Engineer: The target is ribonuclease VapC from an Omnitrophica bacterium: MKCFVDSSAWIALADRTDQYHLQASAFLRQLSASDLLHTSNYVLAETITRLRRTAGHHVAVRWAEDCRKSHLLHIHYGDQEVDDAALQIFKKYADQELSFVDCASMALMERLNIERIFAFDEDFRKSGFLLVP

The starting binder is this nanobody: EVQLQASGGGLVQAGGSLRLSCAASRSLSSFLESGWYRQAPGKQRELVASIDSDGDTKYPDSVKGRFAISRDNAENTVYLQMNSLKPEDTAVYYCNTRLIIFVDFWGQGTQVTVSS

Modelled complex:
């Protein structure tokens, strides 16, 4: 199974007081060794920044180190082509509250042919992706 | 769900040795870190050994030089070799594996009792 992971899911996993922590943890625990998660440097940057404010510097550092070491996670580093595609998506959806990071995720999901996104943000479902869990 | 089966506990005289085993139902390569913890009656659970995906180990001073953690990826098993055992090592020992911060799995405990 291929799945892209959004900041909302990462925050839910890394903050035990988050309302989605149990759901997010259960989803991750059920993945097999053959499942591959995808995320991006944009998502990592957003997540580290928000975790520092909500859960503390230590949690943000530990989370970032864990992501870089995980064999279940492929981190995609965007280039100018990804940035350009994200900007076009951002311009197209002027009437939605999509962040630029969300648009970069959409661009990468289209390039990688990924339909599933691990997230707790309904805007992804409204944009035509399969929101999981 | 990942299952961890801890075994190898028992009664041993002070100065003796014991080897604990923790068999995982899934490949250990999926985890960032594995470890052994112990809990004596009336005390909090404490780490006694950990090994990460790079093979780096950590031990608290209370067991350093006496305990050794190792991993066999072919058998999906983490071991704890405990030497020069002391009565204060008496506790229930638990194995643990971690996917990412706050997402981990625990085995059932195995009792280690060290008599004087």
């Amino acid at each position: 199974m291929k799945c892209f992971v959004d900041s909302s899911a990462w925050i839910a996993l890394a903050d035990r007081t988050d309302q989605y922590h149990l759901q997010a943890s259960a989803f991750l625990r059920q993945l097999s060794a053959s499942d591959l998660l995808h995320t991006s440097n944009y998502v990592l940057a957003e997540t580290i920044t928000r975790l520092r404010r909500t859960a503390g510097h230590h949690v943000a550092v530990r989370w970032a180190e864990d992501c870089r070491k995980s064999h279940l996670l492929h981190i995609h580093y965007g280039d100018q082509e990804v940035d350009d595609a994200a900007l076009q998506i951002f311009k197209k959806y002027a009437d939605q509250e999509l962040s630029f990071v969300d648009c970069a995720s959409m661009a990468l999901m289209e390039r990688l042919n990924i339909e599933r996104i691990f997230a707790f943000d309904e805007d992804f479902r409204k944009s035509g992706f399969l929101l999981v869990p | 769900e990942v299952q961890l089966q801890a075994s190898g506990g028992g009664l041993v005289q002070a100065g003796g040795s014991l080897r604990l085993s923790c068999a995982a139902s899934r490949s250990l390569s999926s985890f960032l870190e594995s470890g052994w913890y112990r809990q004596a009656p009336g005390k909090q659970r404490e780490l006694v050994a950990s090994i990460d995906s790079d093979g780096d180990t950590k031990y608290p001073d209370s067991v350093k030089g006496r305990f050794a953690i190792s991993r066999d990826n072919a058998e999906n098993t983490v071991y704890l070799q405990m030497n020069s055992l002391k009565p204060e090592d008496t506790a229930v020992y638990y194995c643990n594996t971690r996917l990412i911060i706050f997402v981990d799995f625990w085995g059932q405990g195995t009792q280690v009792t060290v008599s004087s």

Analyst: Every structure and every effect on binding here is a computational prediction, with nothing measured.

Engineer: Take S30R/F102N in the binder. Ser30 in CDR1 only grazes the target's Ala33 and Leu72, while Phe102 in CDR3 rests against its Ala14 and Arg16. How is the thermodynamic favorability of binding affected?

Analyst: It is predicted to go up, so this variant becomes the incumbent. Arg30 hydrogen-bonds to the target backbone at Ser32, Ala33 and Asp35. Asn102 does the same at Leu13 and Ala14, and touches Arg16 and His21. Both probably suit exposed backbone that needs polar partners, though their contributions cannot be separated here.

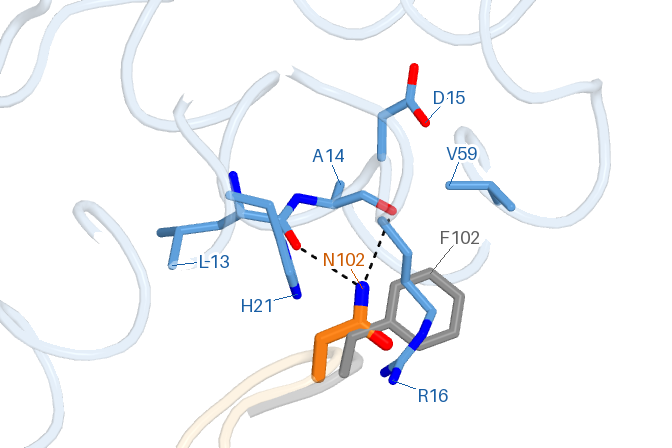
F102N near target Leu13, Ala14, Arg16 and His21, with the old side chain gray, the new one orange and target residues blue. These views use one predicted model apiece and draw its polar contacts as dashes; the description keeps to bonds found in a majority of the models.

Engineer: Arg26 in CDR1 has no lasting target contact in the incumbent. Would the R26Y variant bind more weakly or more strongly?

Analyst: More weakly, by prediction, so the incumbent stays. Tyr26 lies against target Ser32 and Ala33, but binder Asn102 loses its hold on target Leu13 and His21. Accommodating the ring may shift the binder away from more useful contacts.

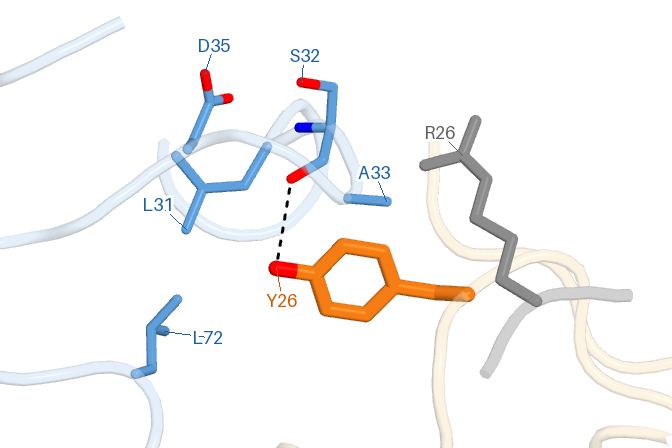
R26Y beside target Leu31, Ser32 and Ala33.

Engineer: Does R26S, at that same unengaged position, leave binding intact?

Analyst: Yes, and predicted binding improves, making this the incumbent. Ser26 has no stable contact either. However, binder Glu1 trades a backbone hydrogen bond for a salt bridge with target Arg29, and binder Arg30 bonds to the backbone of target Leu31 instead of Ser32 and Asp35. The benefit seems indirect, perhaps from how the loop settles.

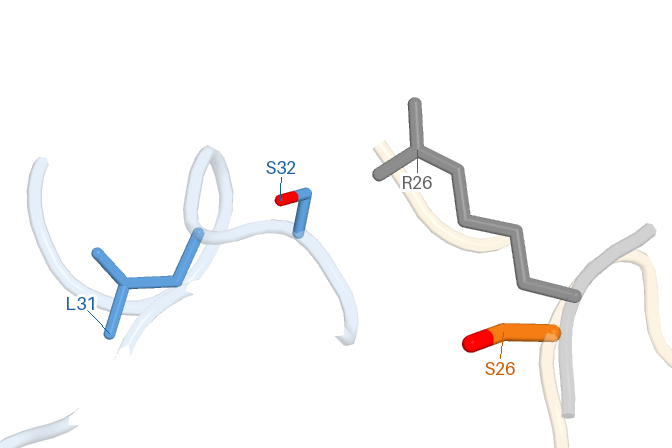
R26S near target Leu31 and Ser32.

Engineer: Ile100 in CDR3 touches target Asp66. Is the I100F variant predicted to strengthen or weaken binding?

Analyst: It is predicted to weaken it, and is set aside. The ring reaches target Trp10, Leu28, Cys67 and Ser70 as well as Asp66. Meanwhile the binder loses Glu1's salt bridge, Leu99's contact with target Leu72 and Asn102's bond to target Leu13, which may outweigh the added packing.

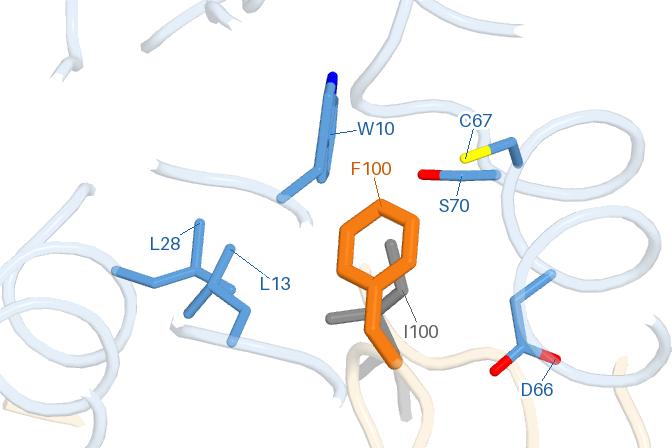
I100F among target Trp10, Leu28, Asp66, Cys67 and Ser70.

Engineer: In CDR3, Ile101 contacts target Ala14, Arg62 and Trp63, and its backbone bonds to Asp66. Binder Val103 sits against target Leu13, Ser25, Leu28 and Arg29. What's the binding verdict on I101K/V103F?

Analyst: Very unfavorable: predicted binding is much weaker. The binder cannot be placed reliably, so there are no new contacts to interpret. A charge in a largely nonpolar spot or a ring in a tight one could be responsible.

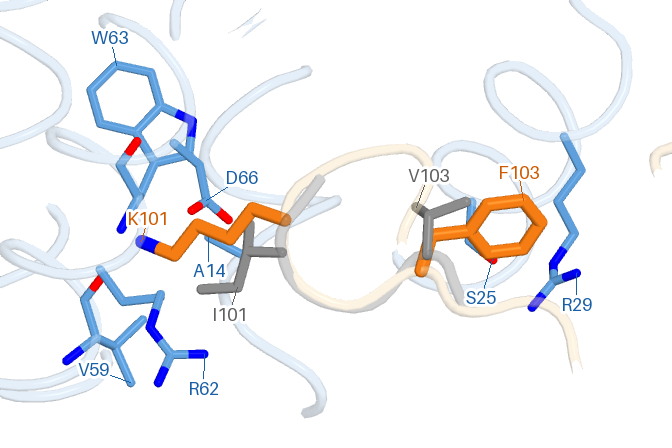
I101K/V103F laid onto the incumbent's pose, near target Ala14, Ser25, Arg29, Arg62 and Trp63.

Engineer: Binder Arg30 bonds to the backbone of target Leu31 and touches Ala33. Arg98 in CDR3 forms a salt bridge with target Asp66, close to the like-charged Arg62. How's binding affected by R30S/R98F?

Analyst: Very negatively, in the prediction. Ser30 makes no steady contact, and Phe98 leans on target Arg62 and Asp66 with no charge to offer. Losing two polar anchors probably costs more than any relief from repulsion, but the blame cannot be divided.

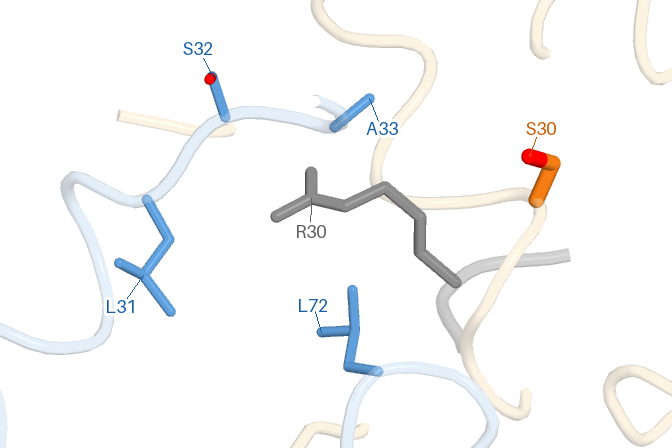
R30S near target Leu31, Ser32, Ala33 and Leu72.

Engineer: Leu32 in CDR1 lies across target Asp66, Lys69 and Ser70, and binder Ile101 against target Ala14, Arg62 and Trp63. What does L32R/I101F do to the favorability of binding?

Analyst: It is predicted to go down. Arg32 gains a salt bridge to target Asp66 but sits near the positive Lys69. Phe101 keeps its backbone bond and still touches target Trp63, while exchanging Ala14 and Arg62 for Trp10, Leu13 and Cys67. Either repulsion or the relocated packing could account for the loss.

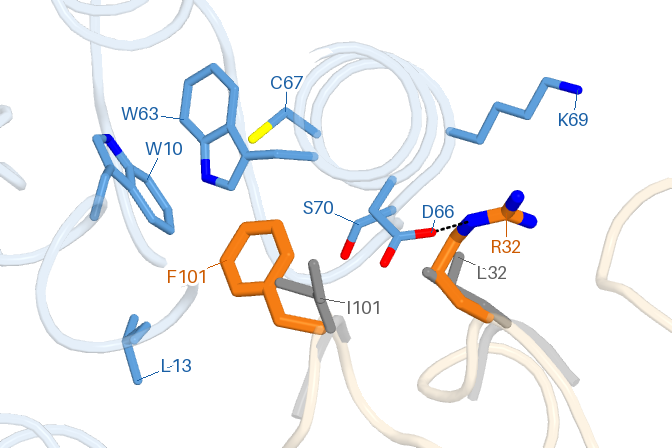
L32R/I101F with target Trp10, Trp63, Asp66 and Lys69.

Engineer: R30S/I100T replaces the arginine bonded to target Leu31 and the isoleucine touching target Asp66. Would it bind more weakly than the incumbent, or more strongly?

Analyst: Far more weakly, the prediction says. Thr100 hydrogen-bonds to target Asp66, but Ser30 merely brushes target Leu72. Both variants containing R30S fare badly, which suggests that the arginine's grip on the backbone matters, although neither isolates it.

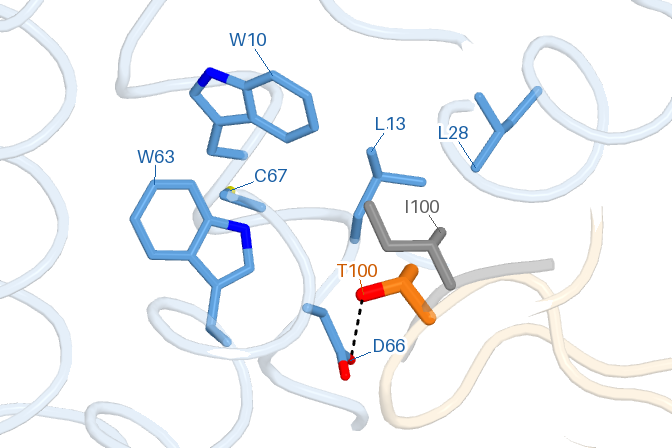
I100T among target Trp10, Leu28, Trp63 and Asp66.

Engineer: Binder Val103 nestles among target Leu13, Ser25, Leu28 and Arg29. Does V103F alone leave binding intact?

Analyst: No, it severely impairs predicted binding. Phe103 keeps those neighbors except Leu13, while binder Arg30 and Asn102 lose their bonds to target Leu31 and Leu13, respectively. The ring probably needs more room than this site offers, which could also explain the result for I101K/V103F.

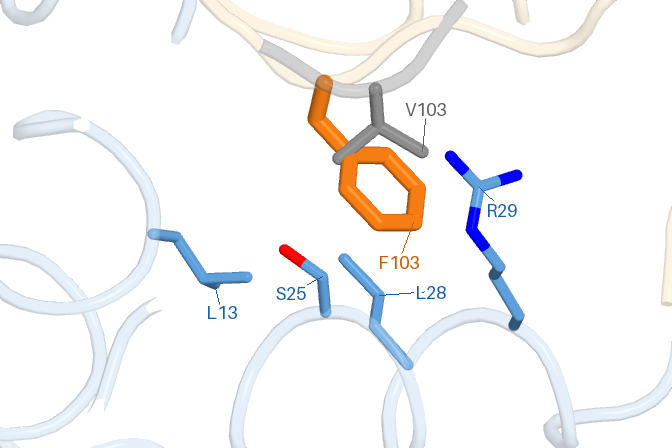
V103F against target Leu13, Ser25, Leu28 and Arg29.

Engineer: Binder Asn102 hydrogen-bonds to target Arg16 and the backbone of Leu13 and Ala14, and touches His21. Is N102M predicted to strengthen or weaken binding?

Analyst: To weaken it greatly. Met102 touches only target Ala14, and binder Glu1 loses its salt bridge. Methionine cannot replace the amide's hydrogen bonds, so this single edit supports the idea that the site prefers a polar partner.

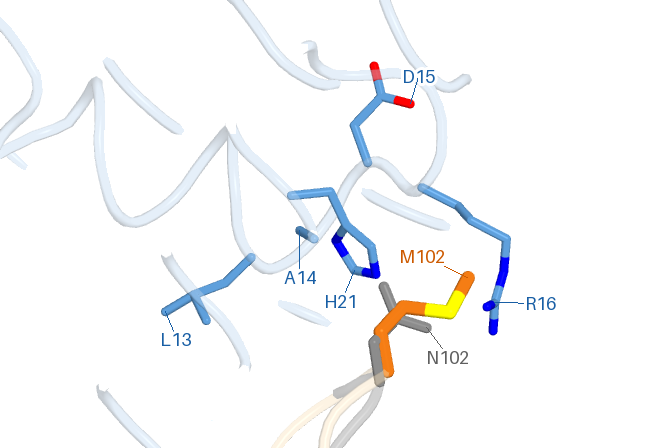
N102M beside target Leu13, Ala14, Arg16 and His21.

Engineer: L32F/N102Q changes that same asparagine, plus the leucine spanning target Asp66, Lys69 and Ser70. What's the verdict?

Analyst: Strongly unfavorable, with much weaker binding expected. Phe32 leaves that patch for target Leu72. Gln102 still bonds to target Arg16 but misses the backbone of Leu13 and Ala14. The amide's reach may matter as much as its chemistry, though Phe32 could also be responsible.

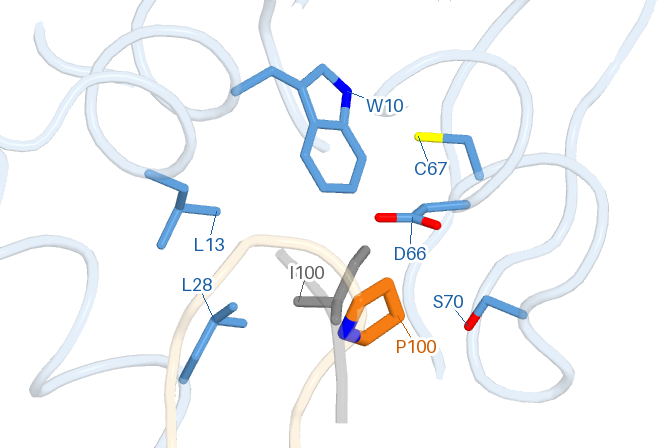
I100P among target Trp10, Leu28, Asp66 and Cys67.

Engineer: Before going further with those positions, consider R30K/I100P, which comes just ahead of L32F/N102Q and starts from the same incumbent. Binder Arg30 holds target Leu31 and Ala33, and binder Ile100 touches target Asp66. How's binding affected?

Analyst: Very negatively, by prediction, and no trustworthy pose emerges. Proline may distort CDR3, and lysine may not reproduce arginine's hydrogen bonding, but there are no contacts to test either idea against.

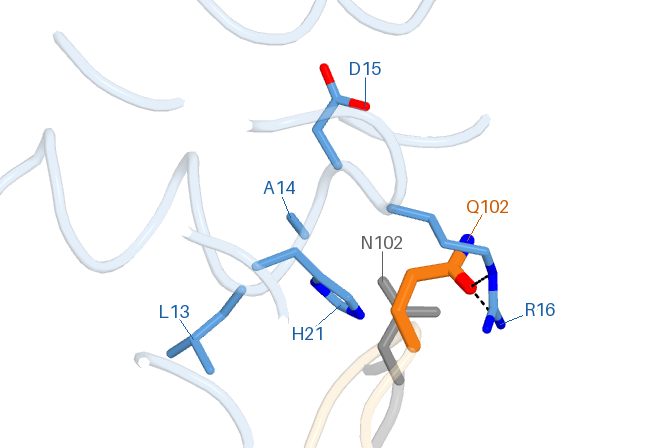
N102Q beside target Leu13, Ala14, Arg16 and His21.

Engineer: Binder Leu32 and Ile100 both touch target Asp66, with the leucine also reaching Lys69 and Ser70. How does L32Y/I100V affect the favorability of binding?

Analyst: The computed favorability goes down. Tyr32 keeps those neighbors and hydrogen-bonds to Asp66, while Val100 touches target Leu28. Yet Asp66 loses its salt bridge with binder Arg98 and its bond to the backbone of binder Ile101. The hydroxyl may be competing for an already well-paired carboxylate.

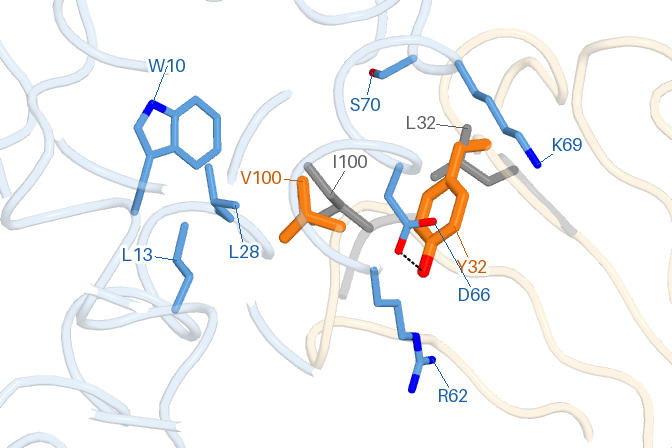
L32Y/I100V with target Leu28, Asp66, Lys69 and Ser70.

Engineer: Ser29 in CDR1 only skims target His71, and binder Ile100 meets target Asp66. Would S29T/I100L bind more weakly or more strongly?

Analyst: Weaker binding is expected. Thr29 remains marginal, while Leu100 spreads over target Trp10, Leu13, Leu28, Trp63 and Asp66. Binder Asn102 loses its links to target Leu13 and His21, so extra packing may again come at a neighbor's expense.

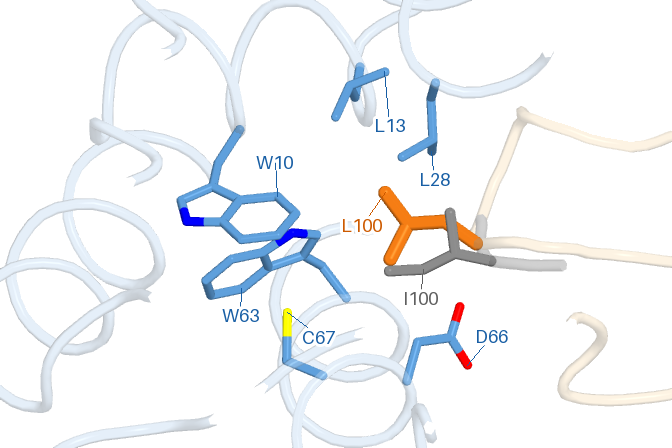
I100L among target Trp10, Leu13, Leu28, Trp63 and Asp66.

Engineer: Binder Ile101 contacts target Ala14, Arg62 and Trp63, with a backbone bond to Asp66. Phe105 in CDR3 rests on target Arg29. Does I101P/F105E leave binding intact?

Analyst: No, predicted binding is badly impaired, and the binder's placement is too uncertain to read. Proline lacks the backbone NH needed to bond to Asp66, a plausible cause, though losing the ring at binder position 105 may contribute.

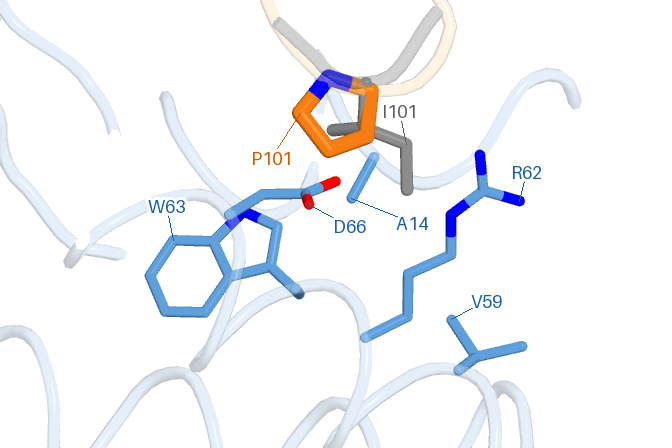
I101P near target Ala14, Arg62, Trp63 and Asp66.

Engineer: Leu99 in CDR3 touches target Leu72. Is L99H predicted to strengthen or weaken binding?

Analyst: To weaken it sharply. With no dependable pose, the reason is only a chemical inference: a polar ring probably substitutes poorly in a contact between leucines.

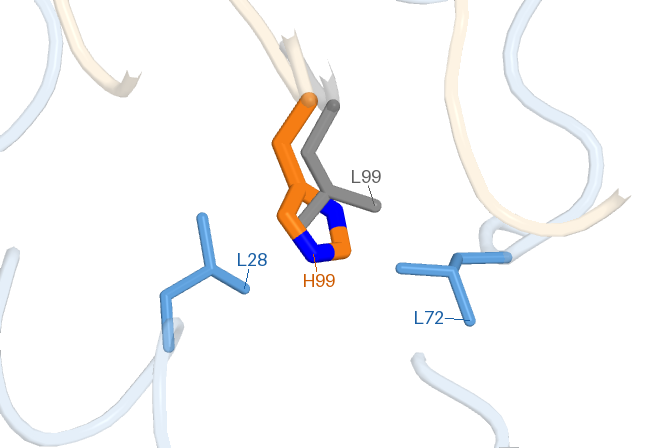
L99H near target Leu28 and Leu72.

Engineer: With binder Leu99 on target Leu72 and binder Phe105 on target Arg29, what's the verdict on L99F/F105W?

Analyst: Very unfavorable: modeled binding is much weaker. Phe99 contacts target Leu28 instead, and Trp105 stays on Arg29. The binder loses Glu1's salt bridge and Asn102's links to target Leu13 and His21. Added bulk at either position may displace the loop.

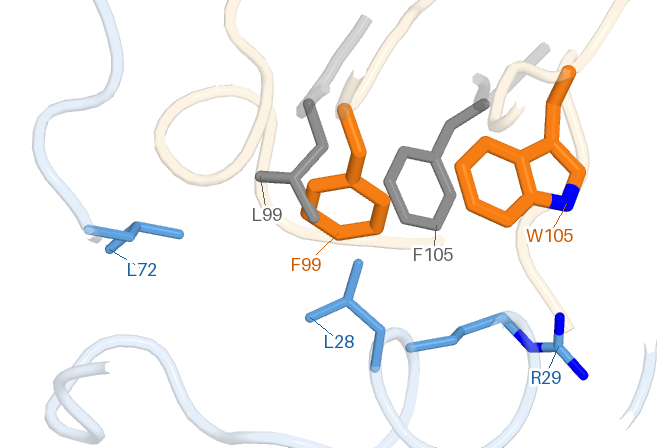
L99F/F105W with target Leu28, Arg29 and Leu72.

Engineer: Binder Ile100 touches target Asp66, and Asp104 in CDR3 bonds through its backbone to target Arg29. How's binding affected by I100F/D104W?

Analyst: Positively, in the prediction, and this variant becomes the incumbent. Phe100 contacts target Trp10, Leu28, Trp63, Asp66, Cys67 and Ser70, while Trp104 keeps the backbone bond. This time binder Glu1's salt bridge and Asn102's bond to target Leu13 survive. Since I100F alone fares worse, D104W makes the difference alongside it. Its own contacts do not explain why; it may help position the loop.

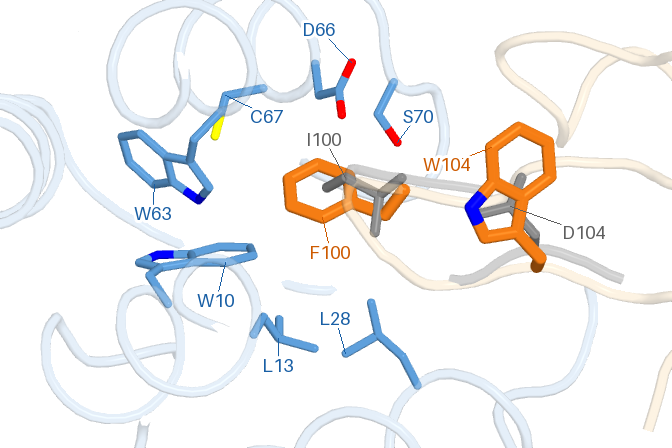
I100F/D104W with target Trp10, Leu28, Trp63, Asp66, Cys67 and Ser70.

Engineer: Which design is best overall?

Analyst: The one carrying R26S/S30R/I100F/F102N/D104W, which has a confidently modeled interface and far better predicted binding than the start: EVQLQASGGGLVQAGGSLRLSCAASSSLSRFLESGWYRQAPGKQRELVASIDSDGDTKYPDSVKGRFAISRDNAENTVYLQMNSLKPEDTAVYYCNTRLFINVWFWGQGTQVTVSS

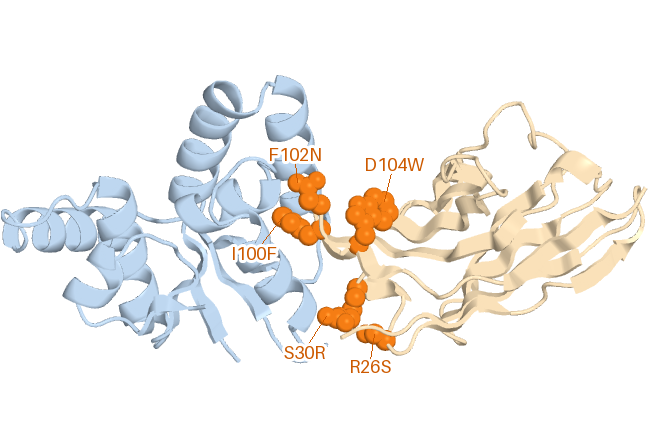
The whole final complex, with the target pale blue, the binder pale orange and side chains that differ from the start as orange spheres.

Engineer: What does this target want from a binder?

Analyst: The predictions favor a largely nonpolar CDR3 laid against the target's helices around Trp10, Leu28 and Trp63. That means aliphatic side chains at binder Leu99, Ile101 and Val103, with Phe100 when Trp104 accompanies it.

Around that core they favor polar anchors. Binder Asn102 and Arg30 bond to the target's backbone, while Arg98 and the backbone of Ile101 engage target Asp66. Binder Asp54 pairs with target Lys69, and binder Glu1 with target Arg29, where binder Phe105 also rests. In CDR1, leucine suits position 32 and a small serine suits position 26.

They disfavor a ring at binder position 103, histidine at 99 and methionine at 102. Prolines in CDR3 and larger residues at 32 also look risky, though that evidence comes from paired edits. Extra packing appears to pay only when the surrounding hydrogen bonds and salt bridges survive.